Shaping a nanobody against ribosome-binding factor A

The site on bacterial ribosome-binding factor A poses a mixed chemical problem. Charged side chains on its helices lie beside methionines and a loop with exposed backbone, so a binder must cover greasy surface without stranding polar groups. The structures described here, and the effects of every sequence change, are computed rather than measured.

The target sequence is: MSVLPYKRADRVAELLKEEISRILAEEVKDPRIGMVTITRVRLTDDLRYARVYFSVMGGVQKRDQSLTGLNRAKQFIRAEIRAHTDLRYTPEVEFLYDDSLDYSERIEHLIAEIHRSKENDEA

The starting nanobody is: QVQLQESGGGLVEAGGSLRLSCLGSGLTSSITGTGWFRQAPGKEREFVASIKKKTGSTNYADSVKGRFTISRDNAKNTVYLQMSSLKPEDTAVYYCAGLLLSGGGVWGQGTQVTVSS

Predicted complex (target, then binder):
């Protein structure tokens, strides 16, 4: 049984994740932006404000440079979103570093293995 | 699935040159950019260089600017790292990484580069 209906903000957040990923891959040339991955988008229920989490593949050295480049490209990215989506208003975008990707995936796998072991023991 | 395989590592004298290759196989059309990273023993993996597939835009770590050149041969699905003026501090395992259109990444298994003084 479904607990809650799928929210419009979650659907638009998925659209934004895909579009921002495409824009970064295909349209943005700023050399300060390293090999970034958009890991998630959190959009307010009114669809006006989007927190866009990113990770940089590999080392943390490129994190600050990538954030600077992303912030400099922000208005270009918003213009591309408006041009390629049917959103009535393009949300404001805040880029935030997600420091979990390279290390968190490995740690989450280890934590999940620990949790599976504990659940098996309890079952 | 996309797989990346590095080659070209080895032992080289300081001041020498070496060319690493990163061969892509599988669904390589899903890769939007390719980069090189390296990890020395006891240190964190660090960015070396990257190249975007569509724009050809390159990026380099400050420590390798002017010495390393990244390039791409689309016909061979291969990205190269030309390393020149090698120093002992360049000794590391070098990894190829591919940025996926879907927003994740894929890593190769690494190739050892050892620079002797």
């Amino acid at each position: 049984m479904s607990v809650l209906p799928y929210k419009r903000a979650d659907r638009v957040a998925e659209l934004l994740k895909e579009e921002i990923s495409r824009i970064l891959a295909e349209e943005v040339k700023d050399p300060r932006i390293g090999m970034v991955t958009i890991t998630r988008v959190r959009l307010t229920d009114d669809l006006r404000y989007a927190r866009v989490y990113f990770s940089v593949m590999g080392g943390v050295q490129k994190r600050d440079q990538s954030l600077t480049g992303l912030n400099r490209a922000k208005q270009f990215i918003r213009a591309e979103i408006r041009a390629h989506t049917d959103l009535r208003y393009t949300p404001e975008v805040e880029f935030l570093y997600d420091d979990s990707l390279d290390y968190s995936e490995r740690i989450e796998h280890l934590i999940a293995e620990i949790h599976r072991s504990k659940e098996n023991d309890e079952a | 699935q996309v797989q990346l395989q590095e080659s070209g590592g080895g032992l080289v004298e300081a001041g020498g040159s070496l060319r690493l290759s990163c061969l892509g196989s599988g669904l390589t059309s899903s890769i939007t950019g390719t980069g090189w990273f390296r990890q020395a023993p006891g240190k964190e993996r660090e960015f070396v260089a990257s190249i975007k597939k569509k724009t050809g835009s390159t990026n380099y770590a400050d420590s390798v600017k002017g010495r390393f050149t990244i390039s791409r041969d689309n016909a061979k699905n291969t990205v190269y790292l030309q390393m020149s003026s090698l120093k002992p501090e360049d000794t590391a395992v070098y990894y190829c990484a591919g940025l996926l259109l879907s927003g994740g990444g894929v890593w190769g298994q690494g190739t050892q580069v050892t620079v002797s003084s």

Numbering runs sequentially along each chain, not by an antibody scheme. At the start, the nanobody's Phe37, Ser50 and Leu99 gather around target Met35, and its Phe37, Leu99 and Trp107 meet target Met57. In CDR2, Lys52 hydrogen bonds to the backbone of target Leu24 and Val28. Each trial alters the best design so far, called the template, and is compared with it.

Trial 1, G33N+L99N+L100F+S102R, is predicted to strengthen binding. In CDR3, Leu99 only packed against the target, whereas Asn99 hydrogen bonds to the backbone of target Met35 and Val36, as suits an amide beside an exposed strand. Arg102 gains a salt bridge to target Glu18, Asn33 in CDR1 rests on target Met35, and Phe100 grazes target Thr37. The credit cannot be divided, and all four changes enter the template.

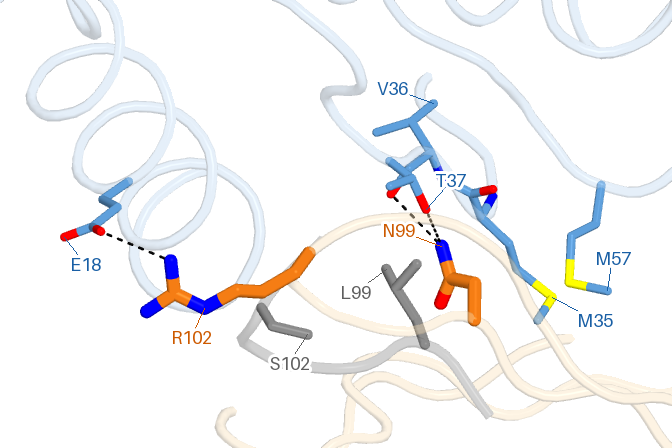
L99N and S102R near target Glu18, Met35, Val36, Thr37 and Met57, with old side chains gray, new ones orange and target residues blue. In every panel, a dashed line is a polar contact in that particular model; some don't hold up in repeat predictions, and the text doesn't count them.

In trial 2, T34D+K52P+K54I+V106T is strongly disfavored by the calculation. No reliable pose emerges, so any explanation is inference. Proline cannot replace the hydrogen bond from Lys52 to target Leu24, and isoleucine cannot replace the salt bridge from Lys54 to target Glu26.

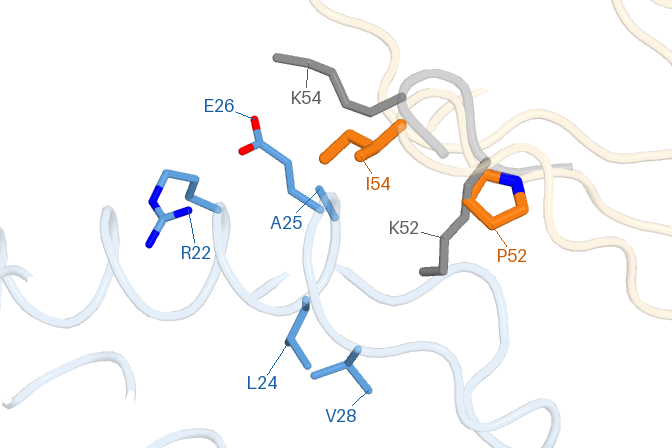
K54I and K52P laid onto the earlier pose, near target Arg22, Leu24, Ala25, Glu26 and Val28.

With T32K+N59D in trial 3, computed binding goes down. Asp59 gains a salt bridge to target Lys62 but, lacking the amide donor, loses the hydrogen bond to the backbone of target Pro31. Lys32 only brushes target Ala25, where threonine packed. The new charge pair apparently fails to repay these losses.

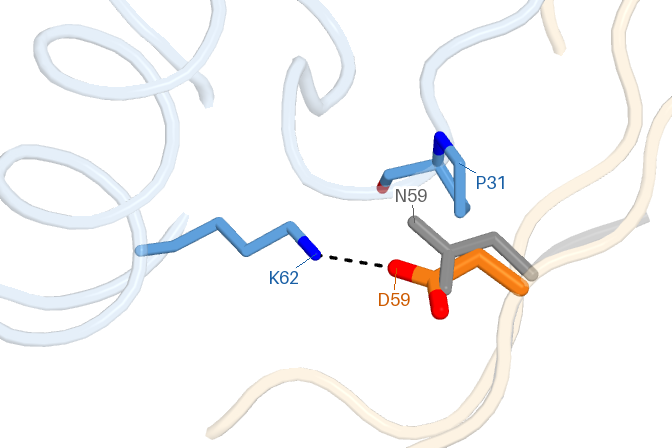
N59D beside target Pro31 and Lys62, with the old binder laid onto the new pose.

Trial 4 brings S57T+G105V, which is predicted to strengthen binding greatly. Each change adds a little hydrocarbon where contact was marginal: Thr57 in CDR2 settles on target Pro31, and Val105 in CDR3 on target Met57. Lys52 regains its bond to target Val28, although Lys54 loses its salt bridge. Both changes join the template.

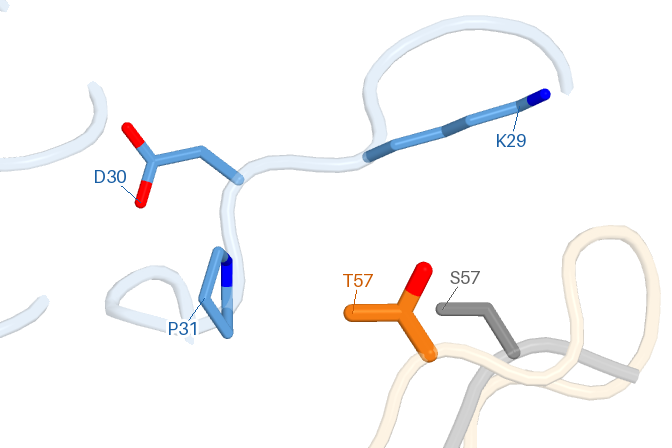
S57T beside target Lys29, Asp30 and Pro31.

T55Y+G98R, in trial 5, sends computed binding sharply down. Tyr55 extends threonine's contact with target Lys29 and bonds to the backbone of target Glu26, but Lys52 loses target Val28. Arg98 hardly reaches target Met35, and may be too bulky for a place held by glycine at the base of CDR3.

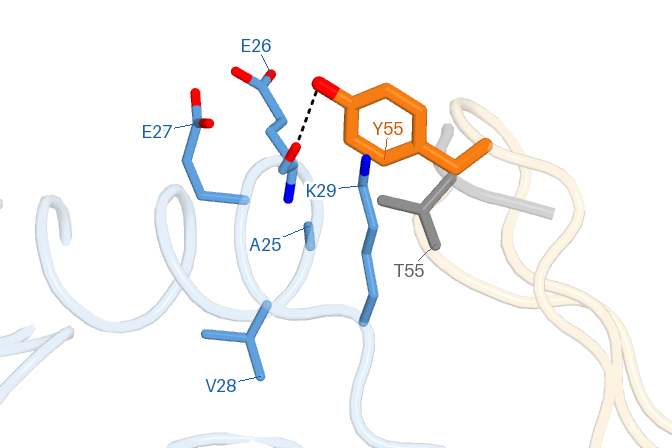
T55Y beside the target stretch from Ala25 to Lys29.

For trial 6, T34H+G103S is predicted to be highly deleterious. Like their predecessors, His34 and Ser103 only skim target Met35 and Thr37, respectively. The whole pose shifts, which suggests a disturbance of loop shape that the direct contacts do not explain.

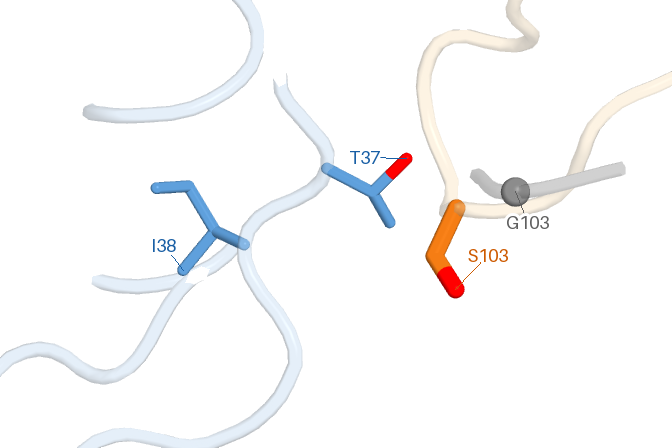
G103S near target Thr37 and Ile38.

Trial 7, T32I+T57F+N59D+R102K, is disfavored by the calculation. Ile32 still meets target Ala25, and Phe57 spreads over target Lys29, Asp30 and Pro31. However, Asp59 again trades a backbone bond for a salt bridge, Lys102 fails to hold target Glu18 as the longer arginine did, and Lys52 switches its backbone partners to target Ile33 and Gly34.

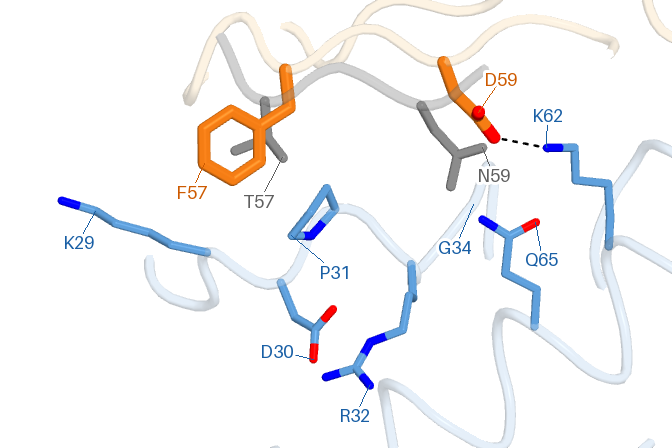
N59D and T57F near target Lys29, Asp30, Pro31, Arg32, Gly34, Lys62 and Gln65.

In trial 8, A97D+L101V is predicted to weaken binding severely. The complex has no dependable pose. Ala97 lay near target Met35 and Met57, probably a poor setting for a charge, and valine may be too short to reach target Ser21 as Leu101 did.

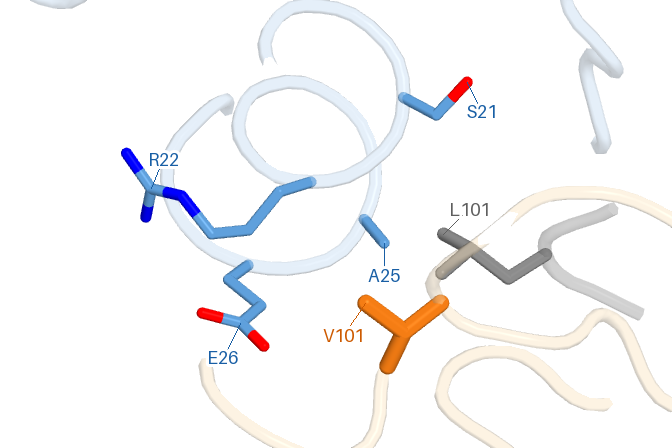
L101V near target Ser21, Arg22, Ala25 and Glu26.

Computed binding goes up with T32V+K53R in trial 9. Val32 covers target Ala25 as threonine did, but with a methyl in place of the hydroxyl, a plausible match for alanine. Neither lysine nor arginine at position 53 holds a target contact, while Asn59 gains packing on target Lys62. The source of the gain is unclear, and both changes pass into the template.

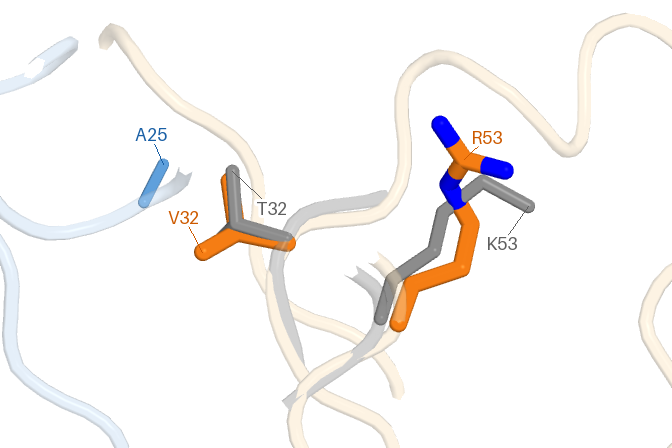
T32V and K53R with target Ala25, the old binder laid onto the new pose.

Trial 10, G98R+N99F+R102Y+G103I, is heavily disfavored by the calculation. The nanobody finds no convincing placement. Phenylalanine cannot make the bonds from Asn99 to target Val36 and Thr37, tyrosine cannot form a salt bridge with target Glu18, and two CDR3 glycines become bulky residues.

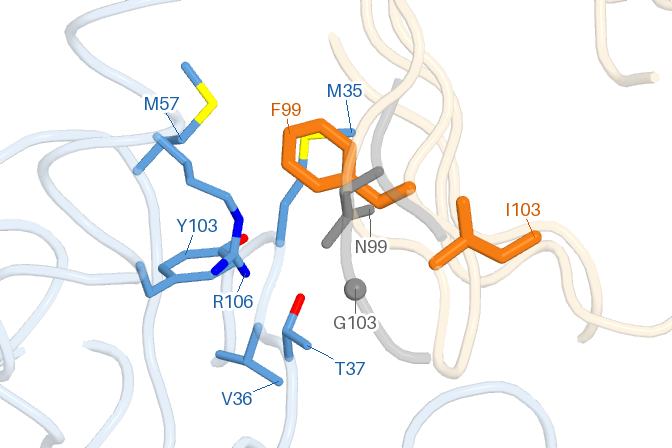
N99F and G103I near target Met35, Val36, Thr37, Met57, Tyr103 and Arg106.

S50R+T55Y+G104L+V105T, in trial 11, is predicted to weaken binding substantially. Arg50 adds a backbone bond to target Ile33, and Tyr55 spreads onto target Glu26 and Glu27, but Thr57 leaves target Pro31, perhaps because CDR2 is crowded. Leu104 finds no partner, and Thr105 offers target Met57 a more polar surface than valine did.

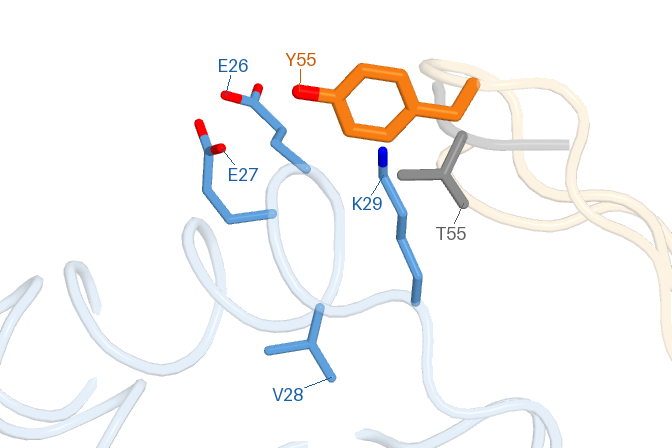
T55Y beside target Glu26, Glu27, Val28 and Lys29.

In trial 12, computed binding falls steeply with G98I+G103A. Neither new residue keeps even the glycines' faint contact with the target, and neighboring Asn99 stops packing on target Met35. These glycines may matter because they let CDR3 bend into place.

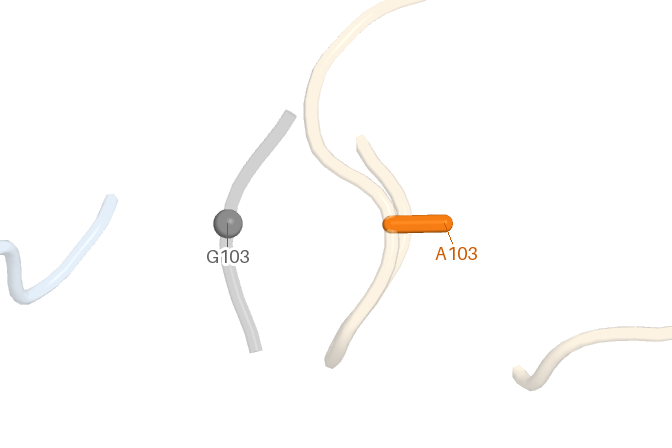
G103A, with the old binder laid onto the new pose and no target residue close enough to draw.

Trial 13, K54R+N59W, is predicted to be very deleterious. Arg54 forms a salt bridge with target Glu26, and Trp59 bonds to the backbone of target Asp30, Pro31 and Ile33. Yet asparagine's bonds to target Lys62 and Gln65 vanish, as do the contacts of Thr57 with target Pro31 and Tyr60 with target Lys62. A large residue can make many contacts while apparently displacing more useful ones.

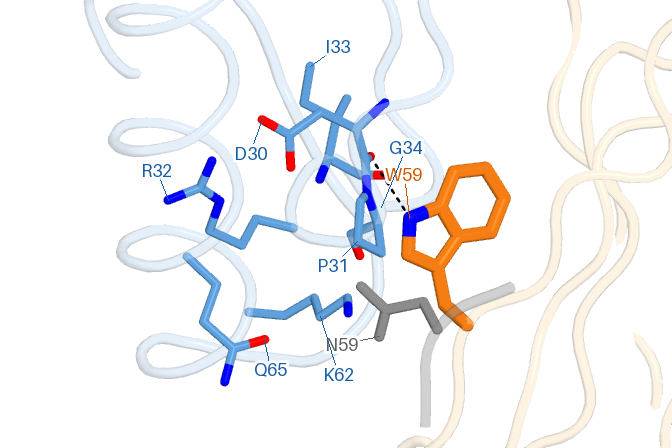
N59W near the target loop from Asp30 to Gly34, with target Lys62 and Gln65.

The calculation disfavors K54N+L101K+R102F+G104E in trial 14. Asn54 retains little of lysine's packing on target Glu26, and Phe102 lies against target Lys17 and Glu18 without a salt bridge. Lys101 still meets target Ser21, while Glu104 makes no lasting contact. Removing two positive charges near target glutamates may account for the decline.

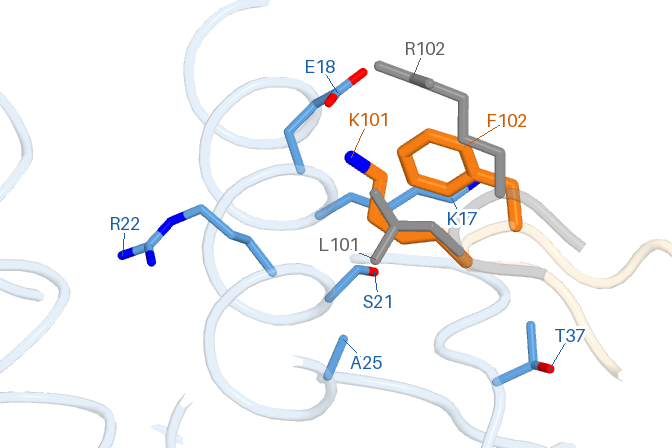
L101K and R102F near target Lys17, Glu18, Ser21, Arg22, Ala25 and Thr37.

Trial 15, T55I+T57S, is predicted to be neutral, so the template stays. Ile55 adds target Glu26 to its contact with target Lys29, while Ser57 moves from target Pro31 to Lys29. Either the changes offset each other, or Val105 supplied much of the gain in trial 4.

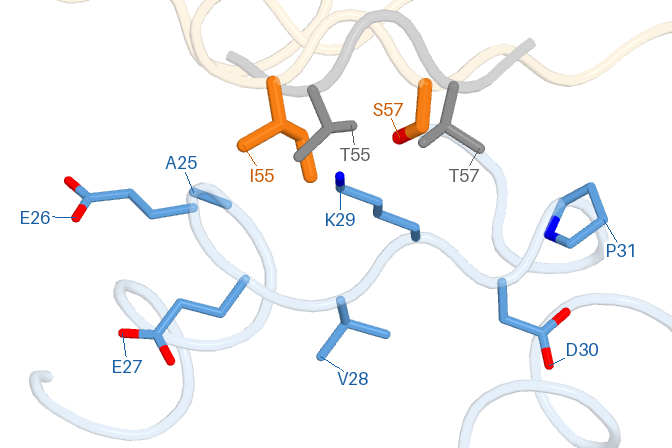
T55I and T57S beside the target stretch from Ala25 to Pro31.

With T34I+K52R in trial 16, computed binding is about level, and neither change is kept. Ile34 remains at the margin of target Met35. Arg52 preserves the contacts with target Ala25 and Val28 and exchanges the backbone of target Leu24 for that of Ile33, suggesting that either long, positive donor can serve.

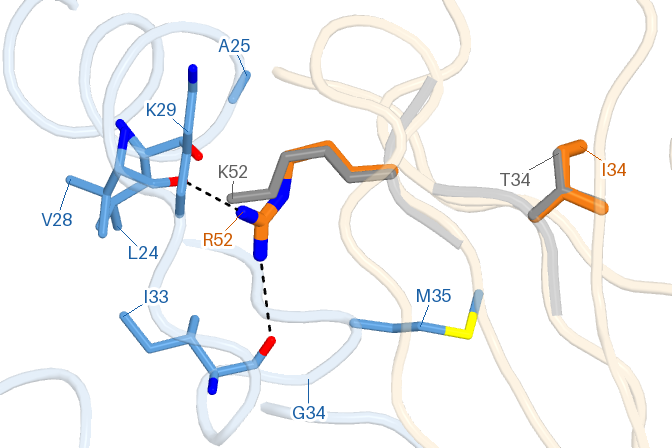
K52R and T34I near target Leu24, Ala25, Val28, Lys29, Ile33, Gly34 and Met35.

In trial 17, V32Y+R102Y is predicted to weaken binding markedly. Tyr32 keeps target Ala25 and reaches the backbone of target Val36, possibly competing with Asn99, which loses its bonds to target Val36 and Thr37 and bonds to Met35 instead. Tyr102 packs against target Glu18 and Ser21, but the salt bridge is gone.

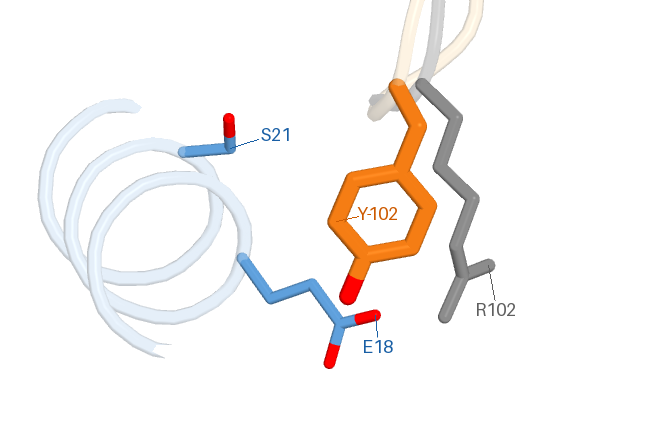
R102Y beside target Glu18 and Ser21.

Trial 18, G35A+T55V, lowers computed binding. Val55 meets target Lys29 as threonine did. Ala35 in CDR1 now presses on target Met35, but Phe37 loses that methionine and Lys52 loses target Leu24 and Ala25. Even one added methyl may push the neighbors out of place.

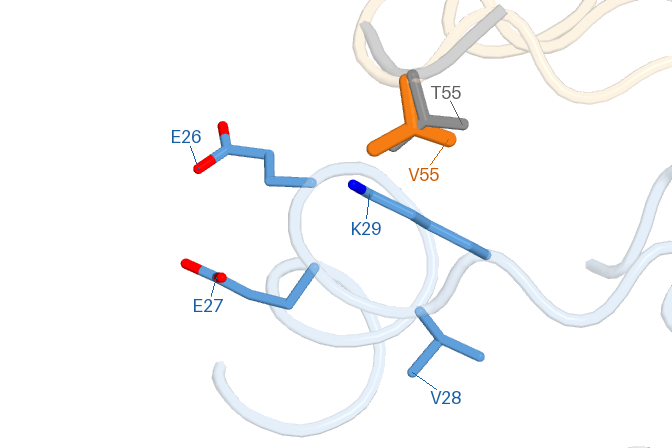
T55V beside target Glu26, Glu27, Val28 and Lys29.

The best design is the template from trial 9, carrying T32V+G33N+K53R+S57T+L99N+L100F+S102R+G105V. Its modelled interface is confident, and it is predicted to bind far more strongly than the starting nanobody.

Its sequence is: QVQLQESGGGLVEAGGSLRLSCLGSGLTSSIVNTGWFRQAPGKEREFVASIKRKTGTTNYADSVKGRFTISRDNAKNTVYLQMSSLKPEDTAVYYCAGNFLRGGVVWGQGTQVTVSS

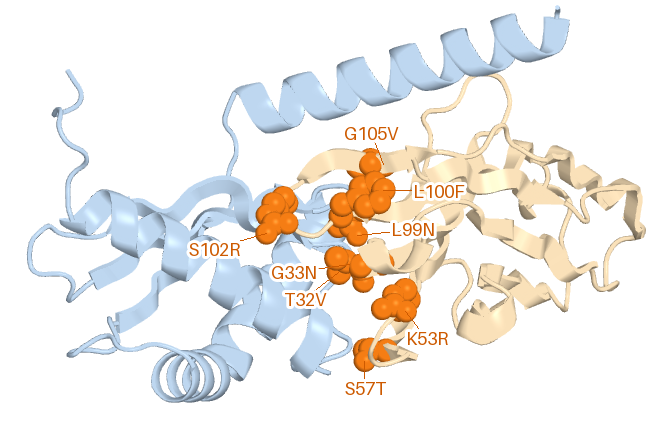
The whole final complex, with the target pale blue, the binder pale orange and side chains that differ from the start as orange spheres.

The predictions favor close-fitting cover for the target's methionines, with the nanobody's Asn33, Phe37 and Ser50 on Met35 and its Phe37, Val105 and Trp107 on Met57. They favor a compact nonpolar residue such as Val32 against target Ala25, and hydrogen bond donors facing the target's exposed backbone: lysine or arginine at position 52, and asparagine at 59 and 99. Arginine at 102 is the preferred partner for target Glu18.

Because changes came in groups, the cautions are also inferences. The calculations argue against replacing the nanobody's glycines at 98 and 103, placing tyrosine at 55 or aromatics at 102, and exchanging Asn59 for aspartate or tryptophan. On this target, added contacts tend to be favored only when the existing network of backbone bonds largely survives.